A tryptophan in a surface loop is the landmark of this site on a bacterial DapH/DapD/GlmU-related protein. Glycine-rich turns and a strand flanked by hydrophobic and charged side chains lie nearby. No binding was measured; every structure and outcome here is computed.

The target sequence is: MGTSERRAGNGTAKSITIGNGCWIGAKSIILGGVSVGPGSVVAAGSIVTRDVPANVLVAGVPAKIKKSLS

The binder is a nanobody, numbered sequentially along its chain, and starts as: QVQLVESGGGLVQAGGSLRLSCAASGITISSLLLAWYRQDPGKQRALVARIDGEGIVYYDDSVKGRFTISRDNAKNTVHLQMNSLKPEDTAVYYCNAIDVARIQAYWGQGTQVTVSS

Modelled complex:
Amino acid sequence: MGTSERRAGNGTAKSITIGNGCWIGAKSIILGGVSVGPGSVVAAGSIVTRDVPANVLVAGVPAKIKKSLS
Amino acid sequence: QVQLVESGGGLVQAGGSLRLSCAASGITISSLLLAWYRQDPGKQRALVARIDGEGIVYYDDSVKGRFTISRDNAKNTVHLQMNSLKPEDTAVYYCNAIDVARIQAYWGQGTQVTVSS
């Protein structure tokens, strides 16, 4: 599983949270402060700007929910 | 058309083993993200194990060390070897495949696993 961190703002750091069982596609960007719920799949090249619920497939720029996985 | 067909479920005594198989047709699994989910009555399906096209695996904590997911690209199948089964493993198990590049997801019909004490 790949993870990435983004920092925003001068003197601030915003973490990302990646739930268990997630699959994060290559070259995706997850903005600081975003949570990706467990079991979710982020398609390669996506830019995730908002929290992602559990067990969904998201894709795009900005990433949107494309499929439920539950 | 794409189909996923599970087999290998059934009734087994606690401590026993089962091997679930999922045969895919209409799509080649080699680059797909493959998973097994389980569903308990009244609940949503929950991820049990996942394997990607590079062979990187994930297991839910409740099954680590007991279950093994594997893919057989030559036979176009994915498997779940279930060892040291417990009554708590009783559920309907579903095969799932995701074609991430085409933004498509596929599900099998499910196979019942029942573990008696």

Each variant is made from the running best, initially this starting design, and compared with it.

Might the Asp52Ser/Tyr58Asn/Ile98Trp variant be expected to bind more poorly? Yes, far more poorly. Beforehand, the binder's Asp52 hydrogen-bonds to target Trp23, Tyr58 rests on target Asn20 and Gly21, and Ile98 meets target Leu69. Afterwards the binder cannot be placed reliably, and no single edit can be blamed.

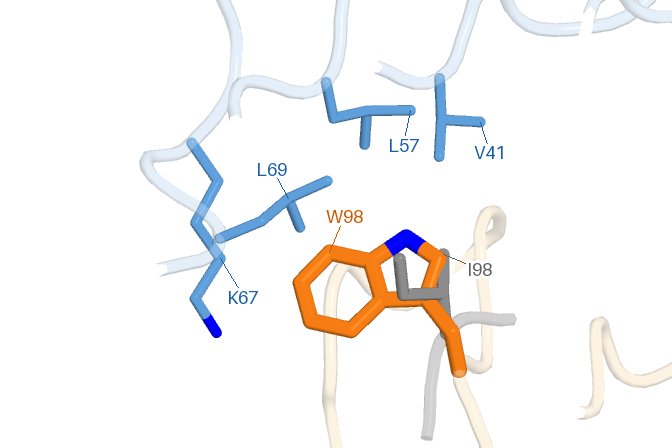
Ile98Trp near target Val41, Leu57, Lys67 and Leu69, with the old side chain gray, the new one orange and target residues blue. In every panel, a dashed line is a polar contact in that particular model; the text counts only contacts that most of the models share.

Does Ala101Glu/Gln104Glu/Ala105Glu hurt predicted binding? Yes, severely, and the docking becomes uncertain. These CDR3 positions start with little contact: Gln104 grazes target Lys67, and Ala105 grazes Lys67 and Leu69. Three new negative charges may be too costly beside a partly hydrophobic surface, despite the lysine.

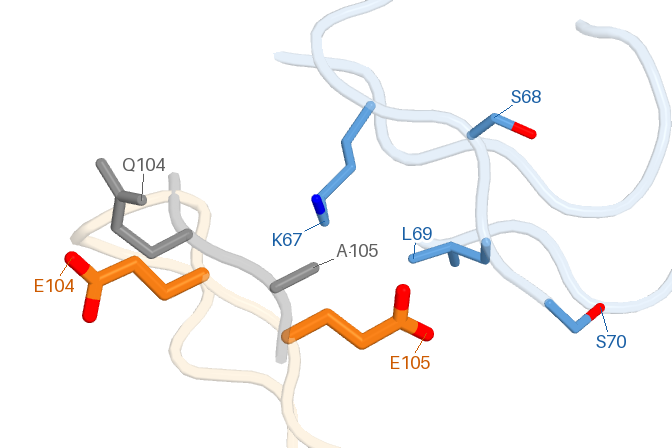
Gln104Glu and Ala105Glu near target Lys67, Ser68 and Leu69.

Is it true that Asp52Ser and the running best should bind about equally? No, the variant is predicted to bind better and becomes the running best. This CDR2 serine only brushes target Trp23, giving up the aspartate's hydrogen bond and packing. Perhaps that bond does not repay the cost of stripping water from a charged group.

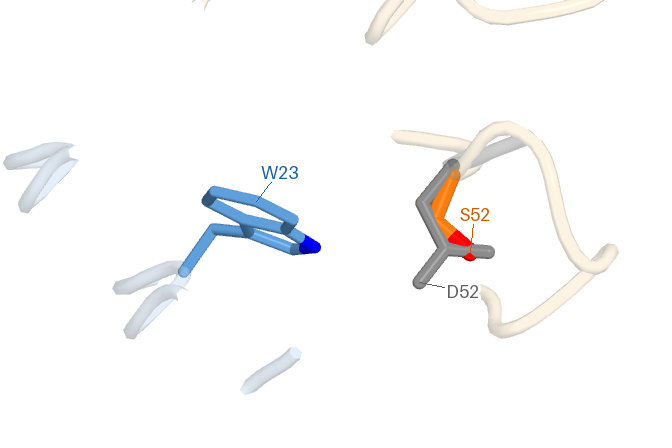
Asp52Ser beside target Trp23.

Is Ile103Trp expected to increase affinity? No, a large decrease is expected, and no dependable complex emerges. The CDR3 isoleucine lies against target Lys66, in a space that may be too tight for an indole ring.

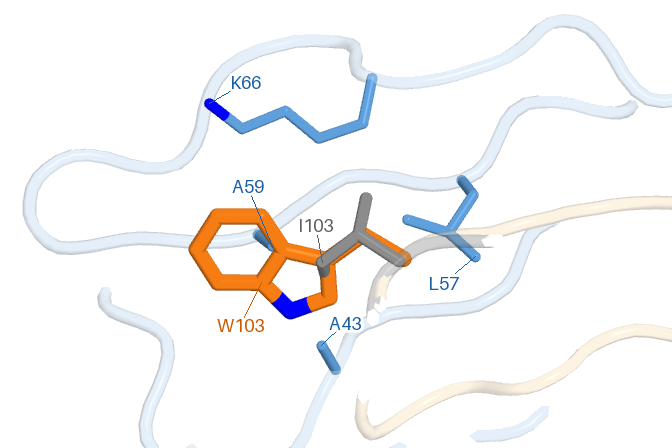
Ile103Trp near target Ala43, Leu57, Ala59 and Lys66.

Would Leu33Phe/Tyr58Phe damage the modelled interface? Yes, badly, leaving the binder's position unresolved. Leu33 in CDR1 normally nestles against target Trp23 and Val41, while Tyr58 covers Asn20 and Gly21. Either added bulk at the first position or the missing hydroxyl at the second could be responsible.

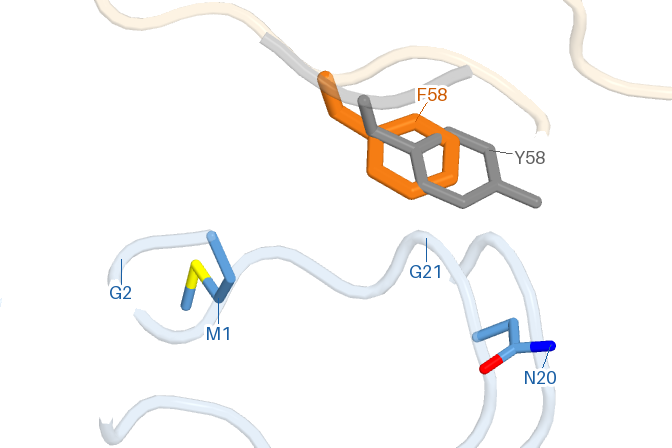
Tyr58Phe near target Asn20 and Gly21.

Does Arg50Tyr retain less predicted affinity than the running best? Yes, far less, with no credible binding arrangement. Arg50 in CDR2 hydrogen-bonds to the backbone of target Gly21 and Gly39. Its long, branched donor group suits exposed carbonyls, and a rigid ring with one hydroxyl probably cannot stand in.

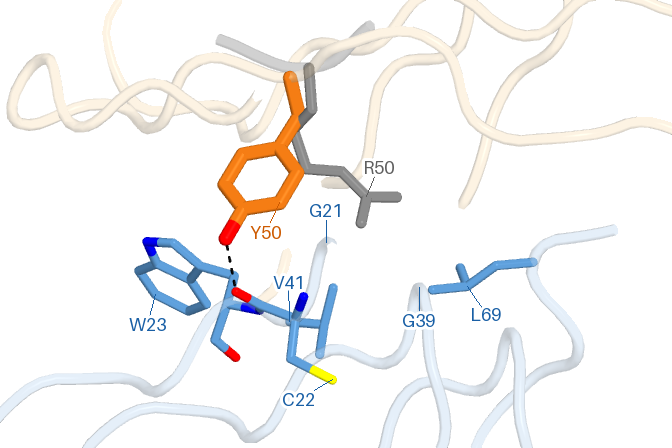
Arg50Tyr near target Gly21, Trp23 and Gly39.

Might Leu33Gln/Arg50Lys/Ile103Ser be expected to weaken binding? Yes, greatly, and its placement is unreliable. Polar side chains replace the hydrophobic ones facing target Trp23, Val41 and Lys66. Lysine keeps the charge but offers the glycine backbones a different donor geometry. These effects cannot be separated.

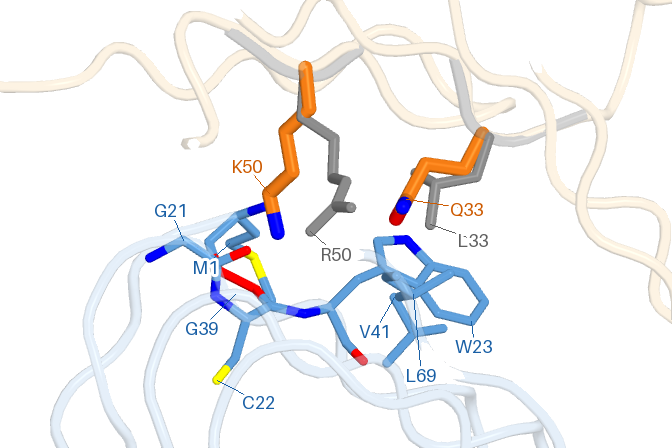
Arg50Lys and Leu33Gln, laid onto the earlier design's pose, near target Gly21, Trp23, Gly39 and Val41.

Is Ala105Tyr predicted to hurt binding? Yes, binding is expected to suffer. The alanine only skims target Lys67 and Leu69, whereas the tyrosine presses on Leu57 and Lys67, and the binder's Ile98 also reaches Leu57. The added contacts do not explain the loss, a reminder that more contact need not mean a better fit.

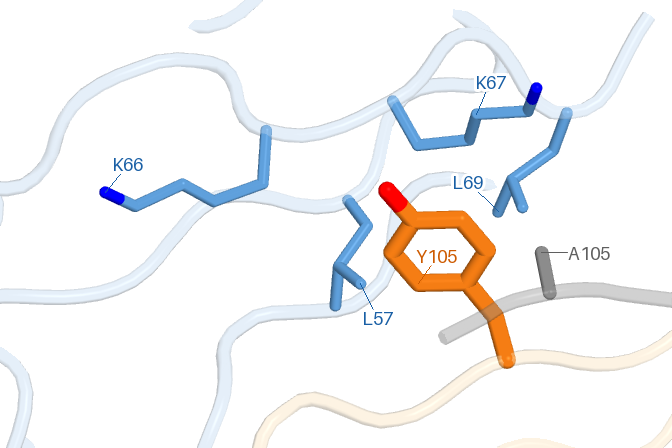
Ala105Tyr near target Leu57, Lys67 and Leu69.

Is it true that Ile103Gln should bind about as well as the running best? No, it should bind far worse, and it finds no convincing position on the target. Glutamine puts a polar amide where isoleucine meets target Lys66. Together with the tryptophan result, this suggests a need for a compact hydrophobic side chain.

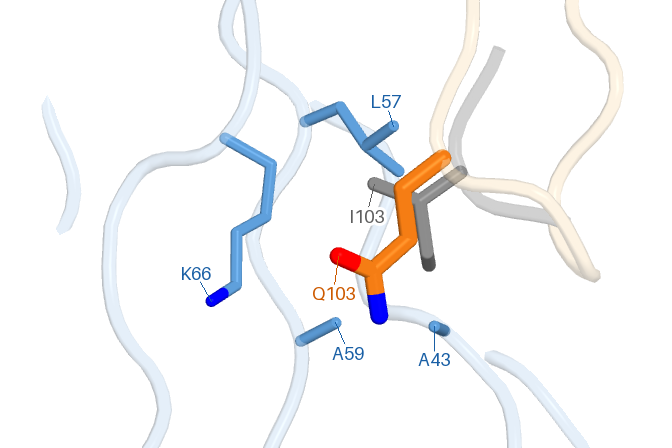
Ile103Gln near target Ala43, Leu57, Ala59 and Lys66.

Is Arg50Tyr/Ile56Tyr/Val100Leu expected to raise affinity? No, a steep fall is expected, with the complex left ill-defined. Before the edits, the binder's Ile56 has no lasting contact and Val100 sits on target Trp23 and Ala43. Arg50Tyr is very damaging alone, so this says little about its companions.

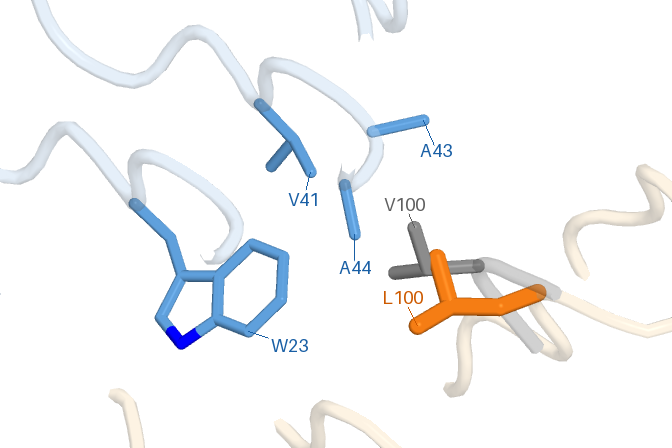
Val100Leu, laid onto the earlier design's pose, near target Trp23, Val41 and Ala43.

Would Tyr58Met damage the predicted interface? Yes, heavily. The methionine keeps contact with target Gly21 but loses Asn20. In the framework, Arg45 loses its hydrogen bond to the backbone of target Ser70, while Tyr37 gains one to target Asn55. A flat ring may cover this glycine turn better than a flexible chain.

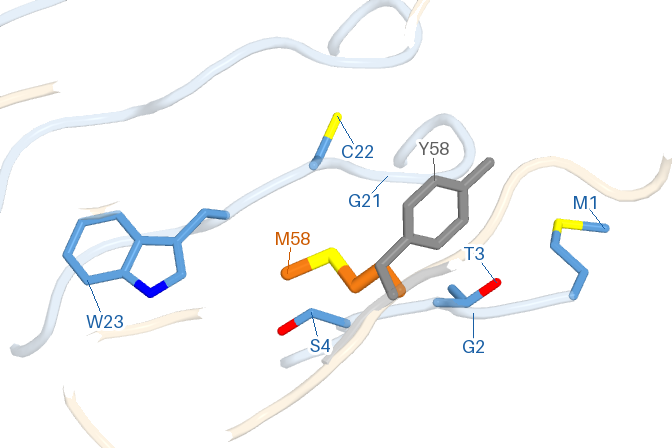
Tyr58Met near target Gly21, Cys22 and Trp23.

Does Val100Leu/Ile103Val retain less modelled affinity? No, it holds more and becomes the running best. Leu100 keeps target Trp23 and Ala43, and the smaller Val103 adds Leu57 and Ala59 to its Lys66 contact. The binder's Ser52 and Ile56 now settle against Trp23, and Ile98 against Val41. The pair may let the loops seat more closely, though neither edit earns the credit alone.

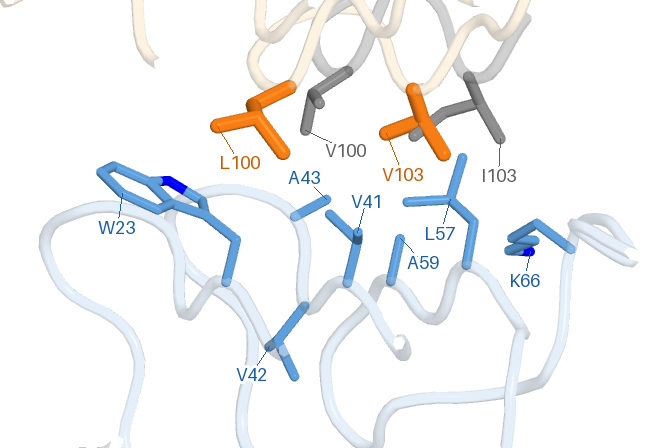
Val100Leu and Ile103Val near target Trp23, Ala43, Leu57, Ala59 and Lys66.

Might Gln104Glu be expected to bind more poorly? No, binding should be similar, so the running best stands. The glutamine has no steady partner here, and the glutamate only grazes target Lys67. Opposite charges apparently gain little from so glancing an encounter.

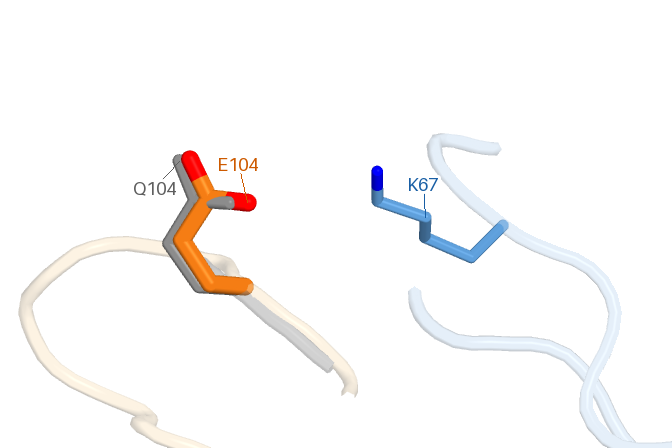
Gln104Glu beside target Lys67.

Does Glu54Gly/Ile56Thr/Ala105Met hurt predicted binding? No, it helps, and all three edits are carried forward. Position 54 remains out of steady contact, and Thr56 stays on target Trp23. Met105 turns the alanine's faint touches into packing on Lys67 and Leu69, plausibly because a flexible chain can follow their hydrocarbon surfaces. Binder Val103 trades Leu57 for Ala43, Ile98 leaves Leu69, and Arg45 loses its bond to Ser70. Which edit drives the gain is unresolved.

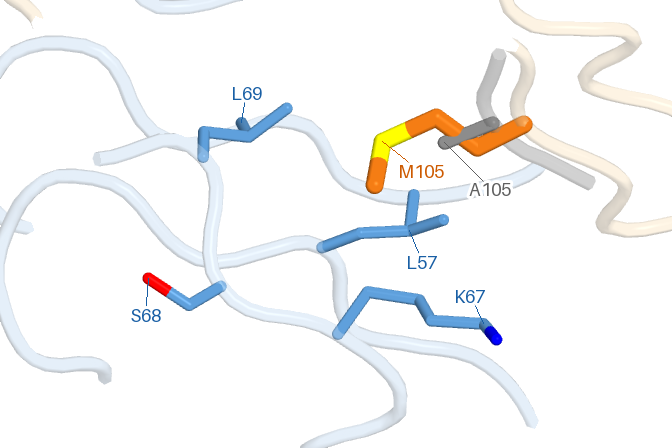
Ala105Met near target Leu57, Lys67 and Leu69.

Is it true that Met105Leu and the running best should bind about equally? Yes, about equally, and methionine stays. Leucine covers the same target Lys67 and Leu69, while binder Ile98 regains Leu69 and Val103 regains Leu57. Either medium-sized hydrophobic side chain seems to serve.

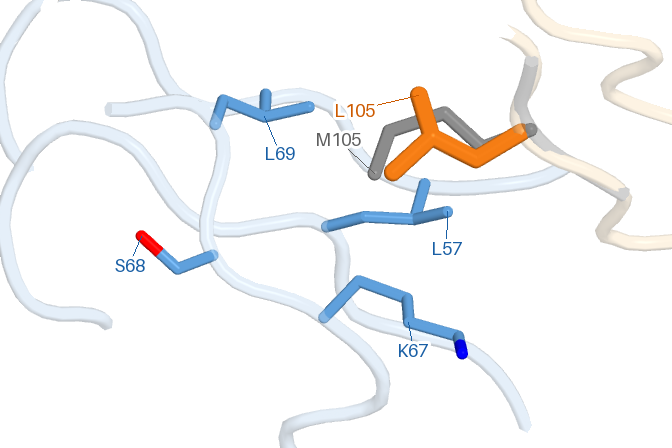
Met105Leu near target Leu57, Lys67 and Leu69.

Is Leu33Arg/Leu100Ser/Ala101Pro expected to increase affinity? No, a large drop is expected, and the docking is no longer trustworthy. Both leucines lie on target Trp23, Leu100 also forms a backbone-to-backbone hydrogen bond with target Ala44, and Ala101 brushes that residue. A buried charge, lost hydrophobic cover or a proline-constrained loop could each contribute.

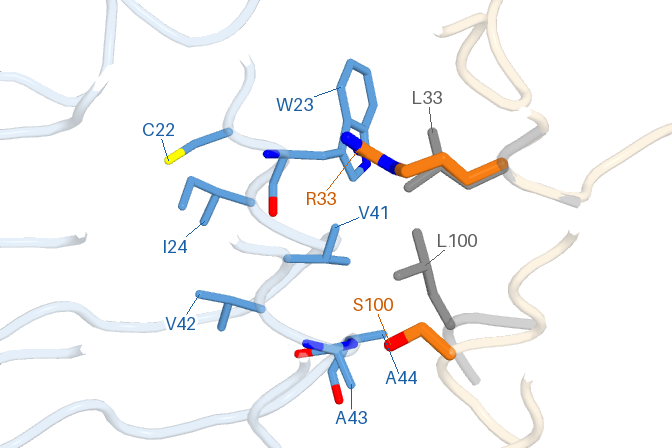
Leu100Ser and Leu33Arg, laid onto the earlier design's pose, near target Trp23, Val41 and Ala44.

Would Leu33Met damage the modelled interface? Yes, severely, although methionine still meets target Trp23 and Val41. Elsewhere, binder Leu47 leaves Gly21, Leu100 loses its backbone bond to Ala44, and Val103 trades Ala43 for Lys66. Leucine's branched shape may set the spacing on which those other contacts depend.

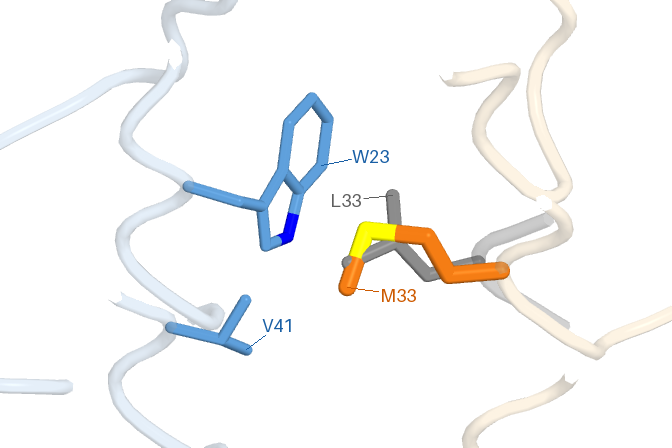
Leu33Met beside target Trp23 and Val41.

Does Ala101Ile retain less predicted affinity than the running best? No, it holds more and is kept. Isoleucine, like alanine, only brushes target Ala44, so the contacts do not explain the gain. Its branched side chain might steady CDR3.

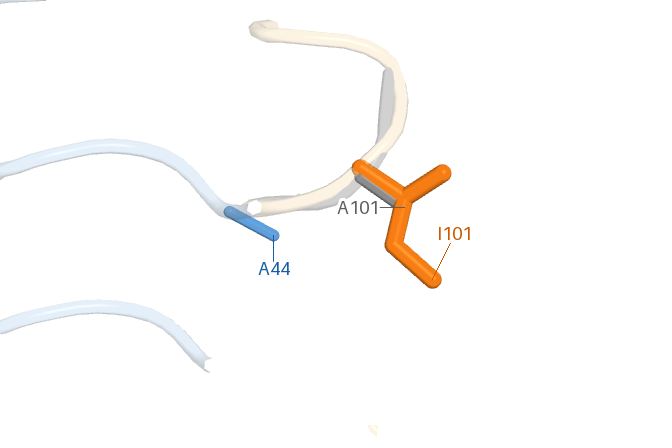
Ala101Ile beside target Ala44.

The best design overall carries Asp52Ser/Glu54Gly/Ile56Thr/Val100Leu/Ala101Ile/Ile103Val/Ala105Met. It is predicted to bind far better than the start, with a confidently modelled interface.

Its sequence is: QVQLVESGGGLVQAGGSLRLSCAASGITISSLLLAWYRQDPGKQRALVARISGGGTVYYDDSVKGRFTISRDNAKNTVHLQMNSLKPEDTAVYYCNAIDLIRVQMYWGQGTQVTVSS

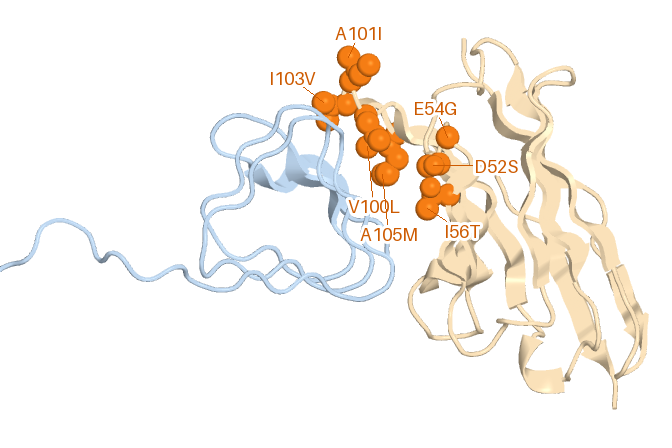
The final complex, with the target pale blue, the binder pale orange and side chains that differ from the start as orange spheres.

The predictions favor surrounding target Trp23 with uncharged binder side chains: leucines at 33 and 100, serine at 52 and threonine at 56. Leu100 also pairs its backbone with target Ala44, next to a favored isoleucine at 101. At the target's Gly21 turn, they favor Arg50 for backbone hydrogen bonding and Tyr58 for cover, with Leu47 alongside.

The rest of the site appears to want modestly sized hydrophobic groups: Ile98 on target Val41 and Leu57, Val103 on Ala43 and Ala59, and methionine or leucine at 105 on Lys67 and Leu69. Framework Tyr37 and Trp107 also meet target Leu69, while Gln44 and Arg45 hold Ser70.

The predictions argue against replacing Leu33, Arg50 or Tyr58, against tryptophan or glutamine at 103 and tyrosine at 105, and against loading CDR3 with several glutamates, although one at 104 is tolerated.